# Questions at the interface of a minibinder and a minor tail protein

The starting design is a helical minibinder of 72 residues that rests its second and third helices against its target, a minor tail protein.

Target sequence: MTTVKQHKRSYANYLGSLGGTPEEPKNTVAPSITGTAQVGGTLTSNGGTWTGRPTPNLSRVWSAGGVVIVGATGLTYDPIVGDIGKTITVSVTGYSHEGRVTVTSIATTAVIGAE

Starting design: SSDEEEDRRMFREMYRRFGGVSPAMRRLIDNMRQSHRENSAGWSREERRAKFASNIAFLEEEEEEELARQAA

The predicted pose of the binder on its target:
Amino acid sequence: MTTVKQHKRSYANYLGSLGGTPEEPKNTVAPSITGTAQVGGTLTSNGGTWTGRPTPNLSRVWSAGGVVIVGATGLTYDPIVGDIGKTITVSVTGYSHEGRVTVTSIATTAVIGAE
Amino acid sequence: SSDEEEDRRMFREMYRRFGGVSPAMRRLIDNMRQSHRENSAGWSREERRAKFASNIAFLEEEEEEELARQAA
């Protein structure tokens, strides 16, 4: 039985996967963070490795101490004074018309103050 | 390149169709554009077209849900 939403997804799957089988997003290598967990430093996300047909879009949100940092959705995050003593994570969502999956990185060390 | 120019045209159309629906919809398109920059190297013209069709289908569904929320 096909609903209106399923019909749209089936049509988009055909167009989006030309000659391939549609596949939901799946993370195969976890996201990670590199850089210096320090005020004045820059943390850079690596989104990990993802499969899916079509290739998933990736979105990000950064968290400090397990609390989402409002507006921090870029590829990088520069820790602020309010982050001192907290660890930083990035949650990466892979999404397409086939579905959405969110995976959170391992946390950084606690943010330290500027030198 | 002509691929980059066509991508810009396609994203302009997505913003035109969906960008005024809500700030959330605009942010979604912003994110799709960033993901496209990260992933599209090496895609054939057909793969690029398919990806835009997929993104548009996703946006159509999100628009329907957003407009229902606004009407509630």

The binder's helix 2 lies along target strand residues Asn57 to Arg60 and against Tyr95. Its helix 3 reaches target Pro54, Thr55, Asn57 and the stretch from Tyr95 to Arg100. Every structure and binding effect described here is a computational prediction, not a measurement.

## S35Y

Binder Ser35, in helix 2, sits against target Asn57 and hydrogen-bonds to the Leu58 backbone. If we swap in tyrosine, does the binder hold on any differently?

Yes, its predicted hold is far weaker. The mutant has no reliable placement, probably because a bulky ring cannot fit so close to the strand.

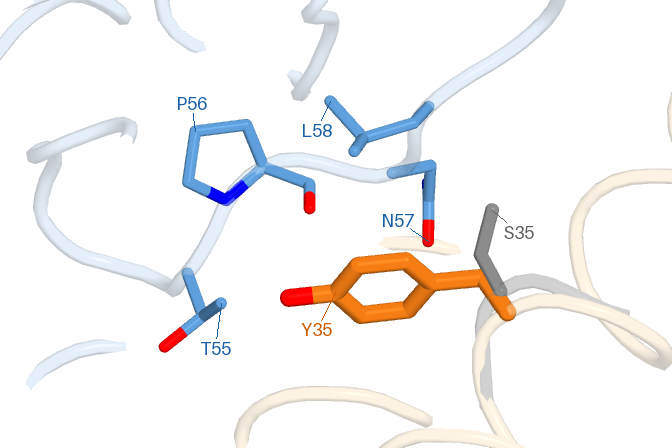
S35Y laid onto the earlier pose near target Asn57 and Leu58, with the old side chain gray, the new one orange and target residues blue. Throughout, dashed lines are the polar contacts of just the one model drawn; the text follows the consensus of the predictions, so the two can differ.

## Q34L

Binder Gln34, in helix 2, grazes target Leu75. Is a leucine mutant at least as good as the starting design?

Yes, it is predicted to roughly match it, but is not kept. Leucine settles against target Leu75, while binder Glu38 loses its salt bridge to target Arg60. The changes may cancel.

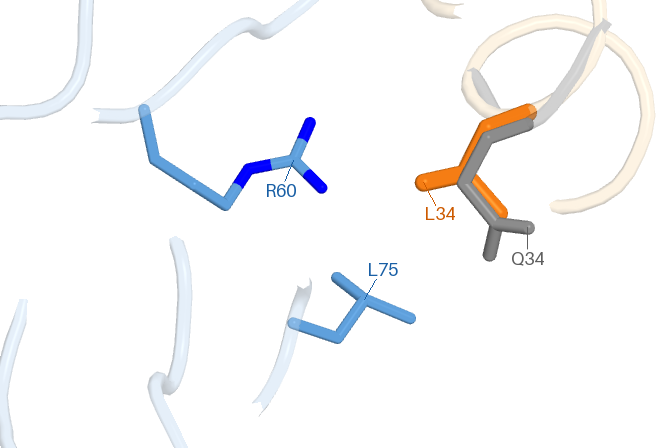
Q34L with target Arg60 and Leu75.

## K51N

Binder Lys51, in helix 3, hydrogen-bonds to target Asn57 and the Thr55 backbone. Does an asparagine mutant bind less or more avidly?

More avidly, by prediction, so K51N is carried forward. Asparagine only brushes those residues. Elsewhere, binder Glu46 meets target Leu18 and binder Ala57 meets target His97, which loses its hydrogen bond to binder Ser54. The shorter side chain may let the helix settle differently.

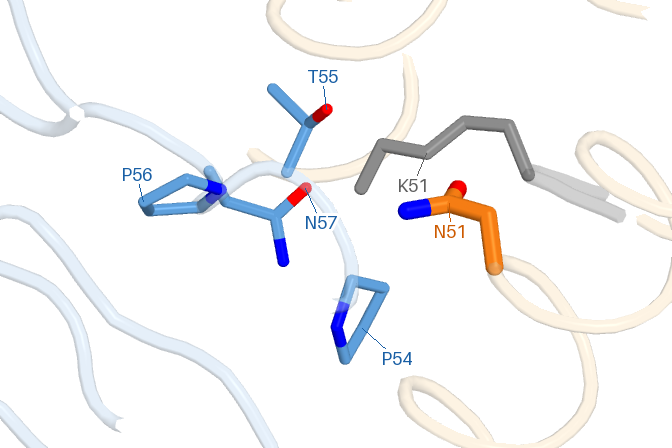
K51N with target Pro54, Thr55, Pro56 and Asn57.

## E63M

Binder Glu63, in helix 3, has no lasting contact with the target. Does methionine here change the binder's hold?

Yes, it is predicted to hold on better, and E63M is kept. Methionine makes no lasting contact either. Binder Asn51 gains a hydrogen bond to target Asn57, while binder Asn39 lets go of target Thr55 and Pro56. These shifts do not clearly explain the gain.

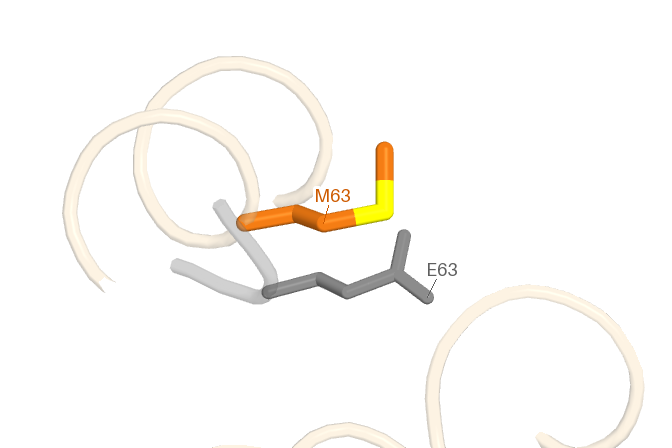
E63M, with no target residue near enough to draw.

## N39D

Binder Asn39, in helix 2, now just brushes target Leu58. Does an aspartate mutant measure up to the best design so far?

No, it falls far short in the prediction, with no dependable bound arrangement. A negative charge may be unwelcome beside the target's backbone carbonyls, to which aspartate cannot donate a hydrogen bond.

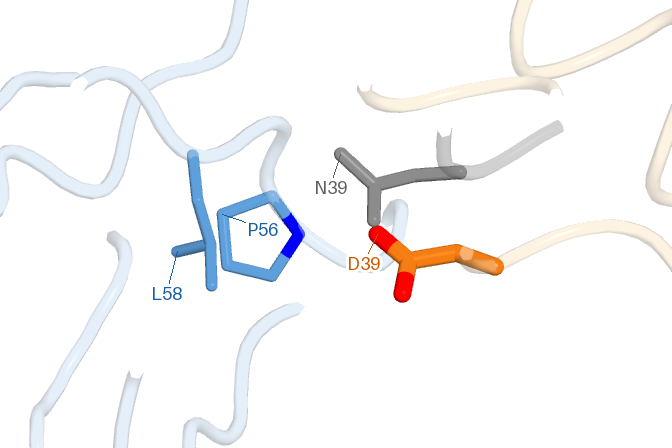
N39D with target Pro56 and Leu58.

## L28M

Binder Leu28, in helix 2, leans on target Tyr95. Is binding less or more avid with methionine?

Far less avid, as modelled. Methionine hardly reaches Tyr95, and binder Asn31 and Met32 lose their contacts with it, although binder Asn39 regains target Thr55 and Pro56 and binder Glu61 meets target Val4. Leucine's branched shape probably organizes the cluster around the ring.

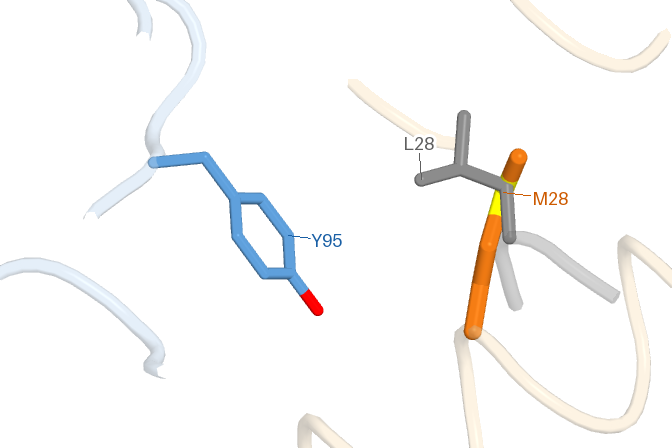
L28M with target Tyr95.

## W43S

Binder Trp43, in the loop between helices 2 and 3, rests on target Thr55. If we substitute serine, is the hold any different?

Yes, the computed hold is much weaker. Serine makes no steady contact, binder Asn51 loses its hydrogen bond to target Asn57, and binder Ser54 leaves target Tyr11. The large ring may brace both the loop and the following helix.

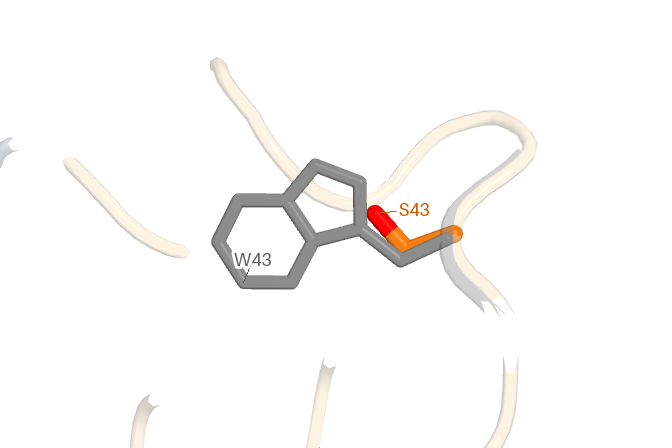
W43S, with the old binder laid onto the new pose and no target residue near enough to draw.

## R9V

Binder Arg9, in helix 1, does not consistently touch the target. Does valine clear the bar set by the best design so far?

It roughly matches it in the prediction, and is not adopted. Valine finds no steady partner either, which may be why little changes, though binder Ala53 slips off target Tyr14.

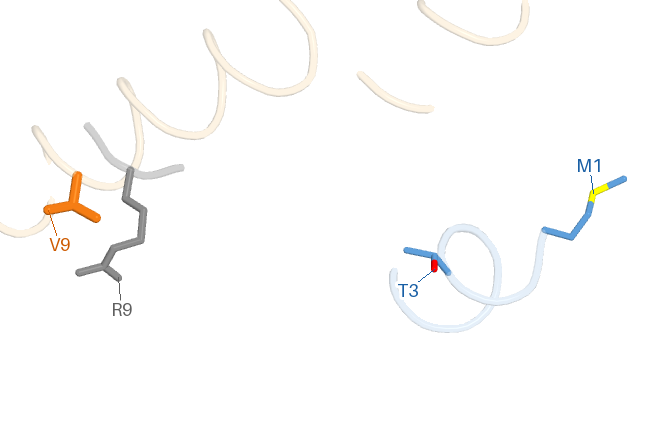
R9V with target Met1 and Thr3.

## N39R

Binder Asn39 still makes only glancing contact with target Leu58. Does an arginine mutant bind less or more avidly?

More avidly, the prediction says, and N39R joins K51N and E63M. Arginine lies against target Leu58 and hydrogen-bonds to the Pro56 backbone. It seems to supply the reach and the donor groups that aspartate lacks.

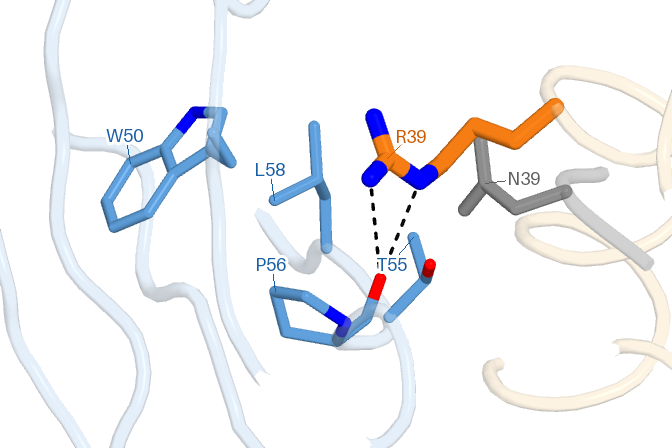
N39R with target Trp50, Thr55, Pro56 and Leu58.

## E38A

Binder Glu38, in helix 2, forms a salt bridge with target Arg60. Does trimming it to alanine alter the hold?

Yes, the binder is predicted to lose much of its hold, and cannot be placed with confidence. The charge pair probably helps position helix 2. Q34L loses the same bridge at little cost, however, perhaps because its new packing compensates.

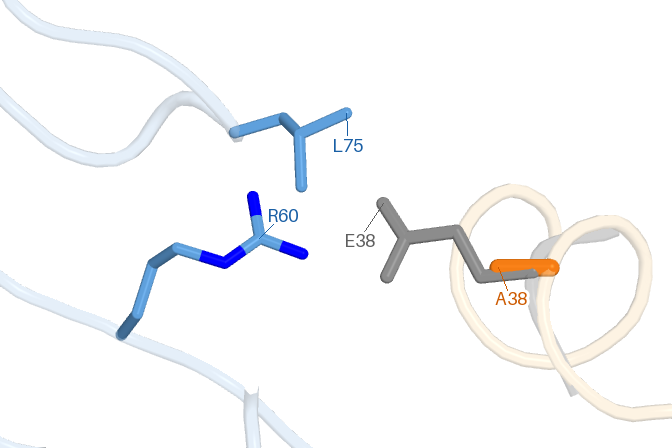
E38A laid onto the earlier pose, with target Arg60 and Leu75.

## A57E

Binder Ala57, in helix 3, touches target His97. Is a glutamate mutant at least the equal of the best design so far?

No, it is predicted to fall short. Glutamate keeps the His97 contact, and binder Glu38 picks up target Leu75. The new charge gains no salt bridge, so partly shielding it from water may be costly.

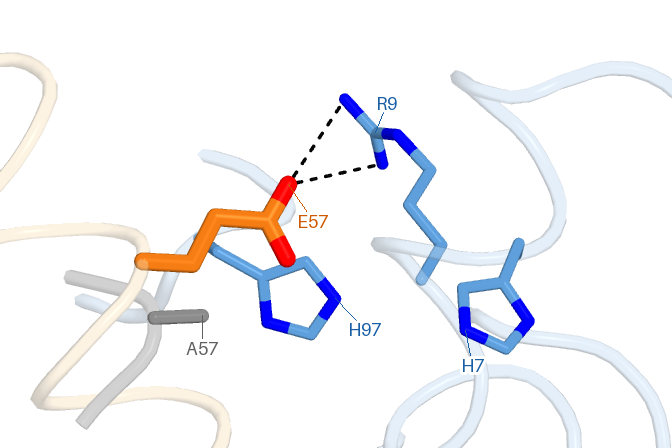
A57E with target His7, Arg9 and His97.

## E47L

Binder Glu47, in helix 3, skims target Thr55. Does leucine make binding less or more avid?

Much less avid, by computation, and no convincing bound position emerges. So light a contact does not explain so large a loss, though this site may prefer a polar side chain.

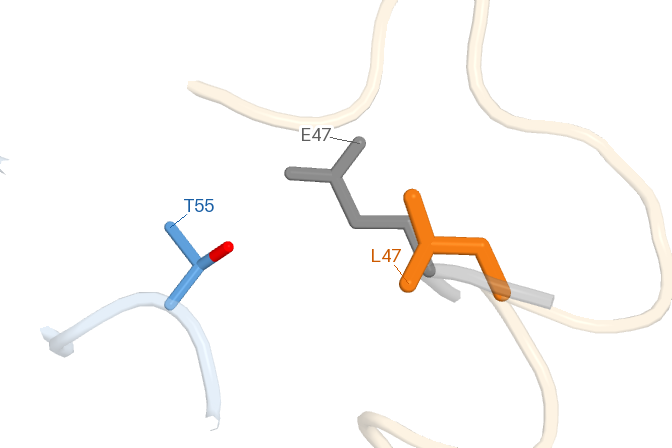
E47L with target Thr55.

## E61Y

Binder Glu61, in helix 3, hydrogen-bonds to target His97. With tyrosine in its place, does the binder hold on differently?

Yes, its modelled hold is far poorer. The ring lies against target Thr3, Val4 and His7, and the His97 bond is gone. Packing at the target's N-terminal end appears a poor substitute for what glutamate provides.

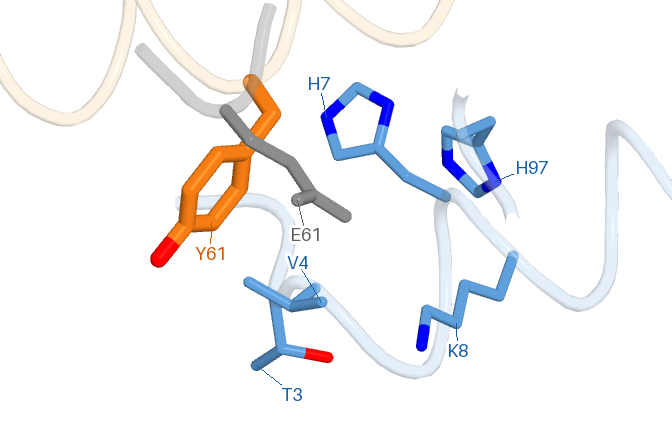
E61Y with target Thr3, Val4, His7 and His97.

## A57L

Binder Ala57 offers target His97 only a methyl group. Can a leucine mutant match the best design so far?

Yes, it is predicted to surpass it, and A57L is carried forward. Leucine keeps His97 and adds Lys8, Tyr11 and Ala12 on the target's helix. Binder Ala53 gains target Leu15, and binder Ser54 touches and hydrogen-bonds to target His97 as binder Glu61 releases it. Leucine likely fills a largely nonpolar gap between the target's helix and loop.

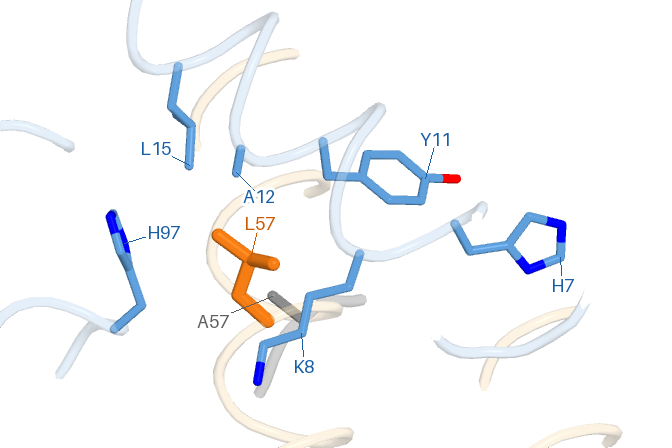
A57L with target Lys8, Tyr11, Ala12 and His97.

## F58E

Binder Phe58, in helix 3, nestles against target Tyr95, Ser96 and Arg100. Does a glutamate mutant bind less or more avidly?

Far less avidly, according to the prediction. Glutamate contacts target Tyr95, Ser96 and His97 and even forms a salt bridge with Arg100. A charge pair apparently cannot replace the ring's broad nonpolar surface.

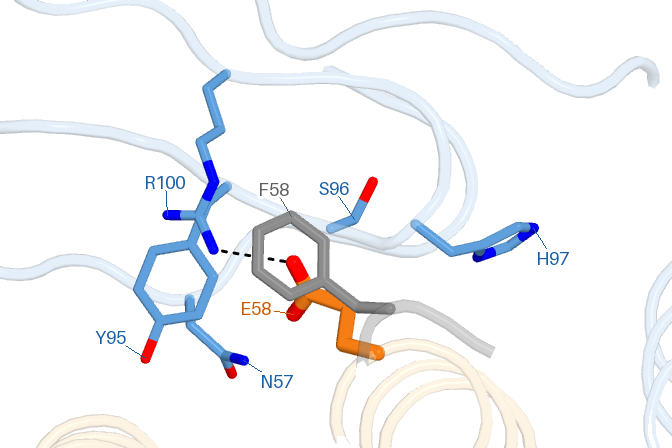
F58E with target Tyr95, Ser96, His97 and Arg100.

## E62R

Binder Glu62, in helix 3, makes a salt bridge with target Arg100. If arginine reverses the charge, does the hold change?

Not really; the predicted hold is about the same, and the mutation is not kept. Like charges now sit close together, while binder Asn31 regains a hydrogen bond to the target's Leu58 backbone. Water may soften the repulsion.

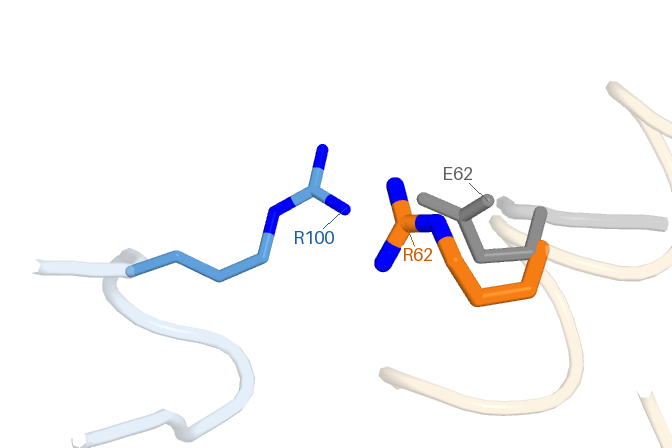
E62R with target Arg100.

## L57W

Binder Leu57 fits among target Lys8, Tyr11, Ala12 and His97. Is tryptophan at least as good here?

No, its predicted binding falls short, so leucine stays. The ring keeps target Ala12 and His97 and reaches Leu15, but gives up Lys8 and Tyr11. It is probably too bulky to sit where leucine does.

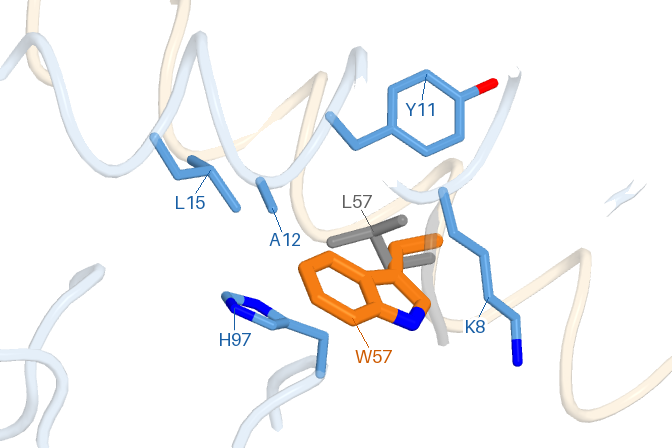
L57W with target Lys8, Tyr11, Ala12, Leu15 and His97.

## K51N, E63M, N39R and A57L together

The best design overall carries these four mutations. It is predicted to bind far better than the starting design, with a confidently modelled interface.

Final design: SSDEEEDRRMFREMYRRFGGVSPAMRRLIDNMRQSHRERSAGWSREERRANFASNILFLEEEMEEELARQAA

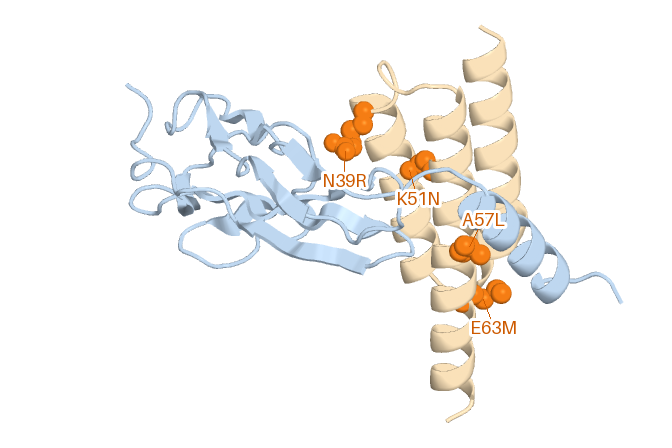
The final complex, with the target pale blue, the binder pale orange and the side chains changed by N39R, K51N, A57L and E63M as orange spheres.

What does this target want from a binder? The predictions favor nonpolar cover for target Tyr95, supplied by binder Leu28, Met32 and aromatic Phe58. At binder position 57 they favor a medium-sized hydrophobic side chain that spans the target's helix and His97, with leucine preferred to alanine, glutamate or tryptophan.

Along target Thr55 to Arg60, they favor a binder with small Ser35, acidic Glu38, a long hydrogen-bond donor at 39, bulky Trp43 and asparagine over lysine at 51. Binder Met63 and Glu47 are also preferred, for reasons the contacts leave open, while positions 9, 34 and 62 tolerate the mutations tried.

In the binder, the predictions argue against large rings at 35 or 61, negative charge at 39, 57 or 58, methionine at 28, leucine at 47, and cutting back the side chains at 38 or 43.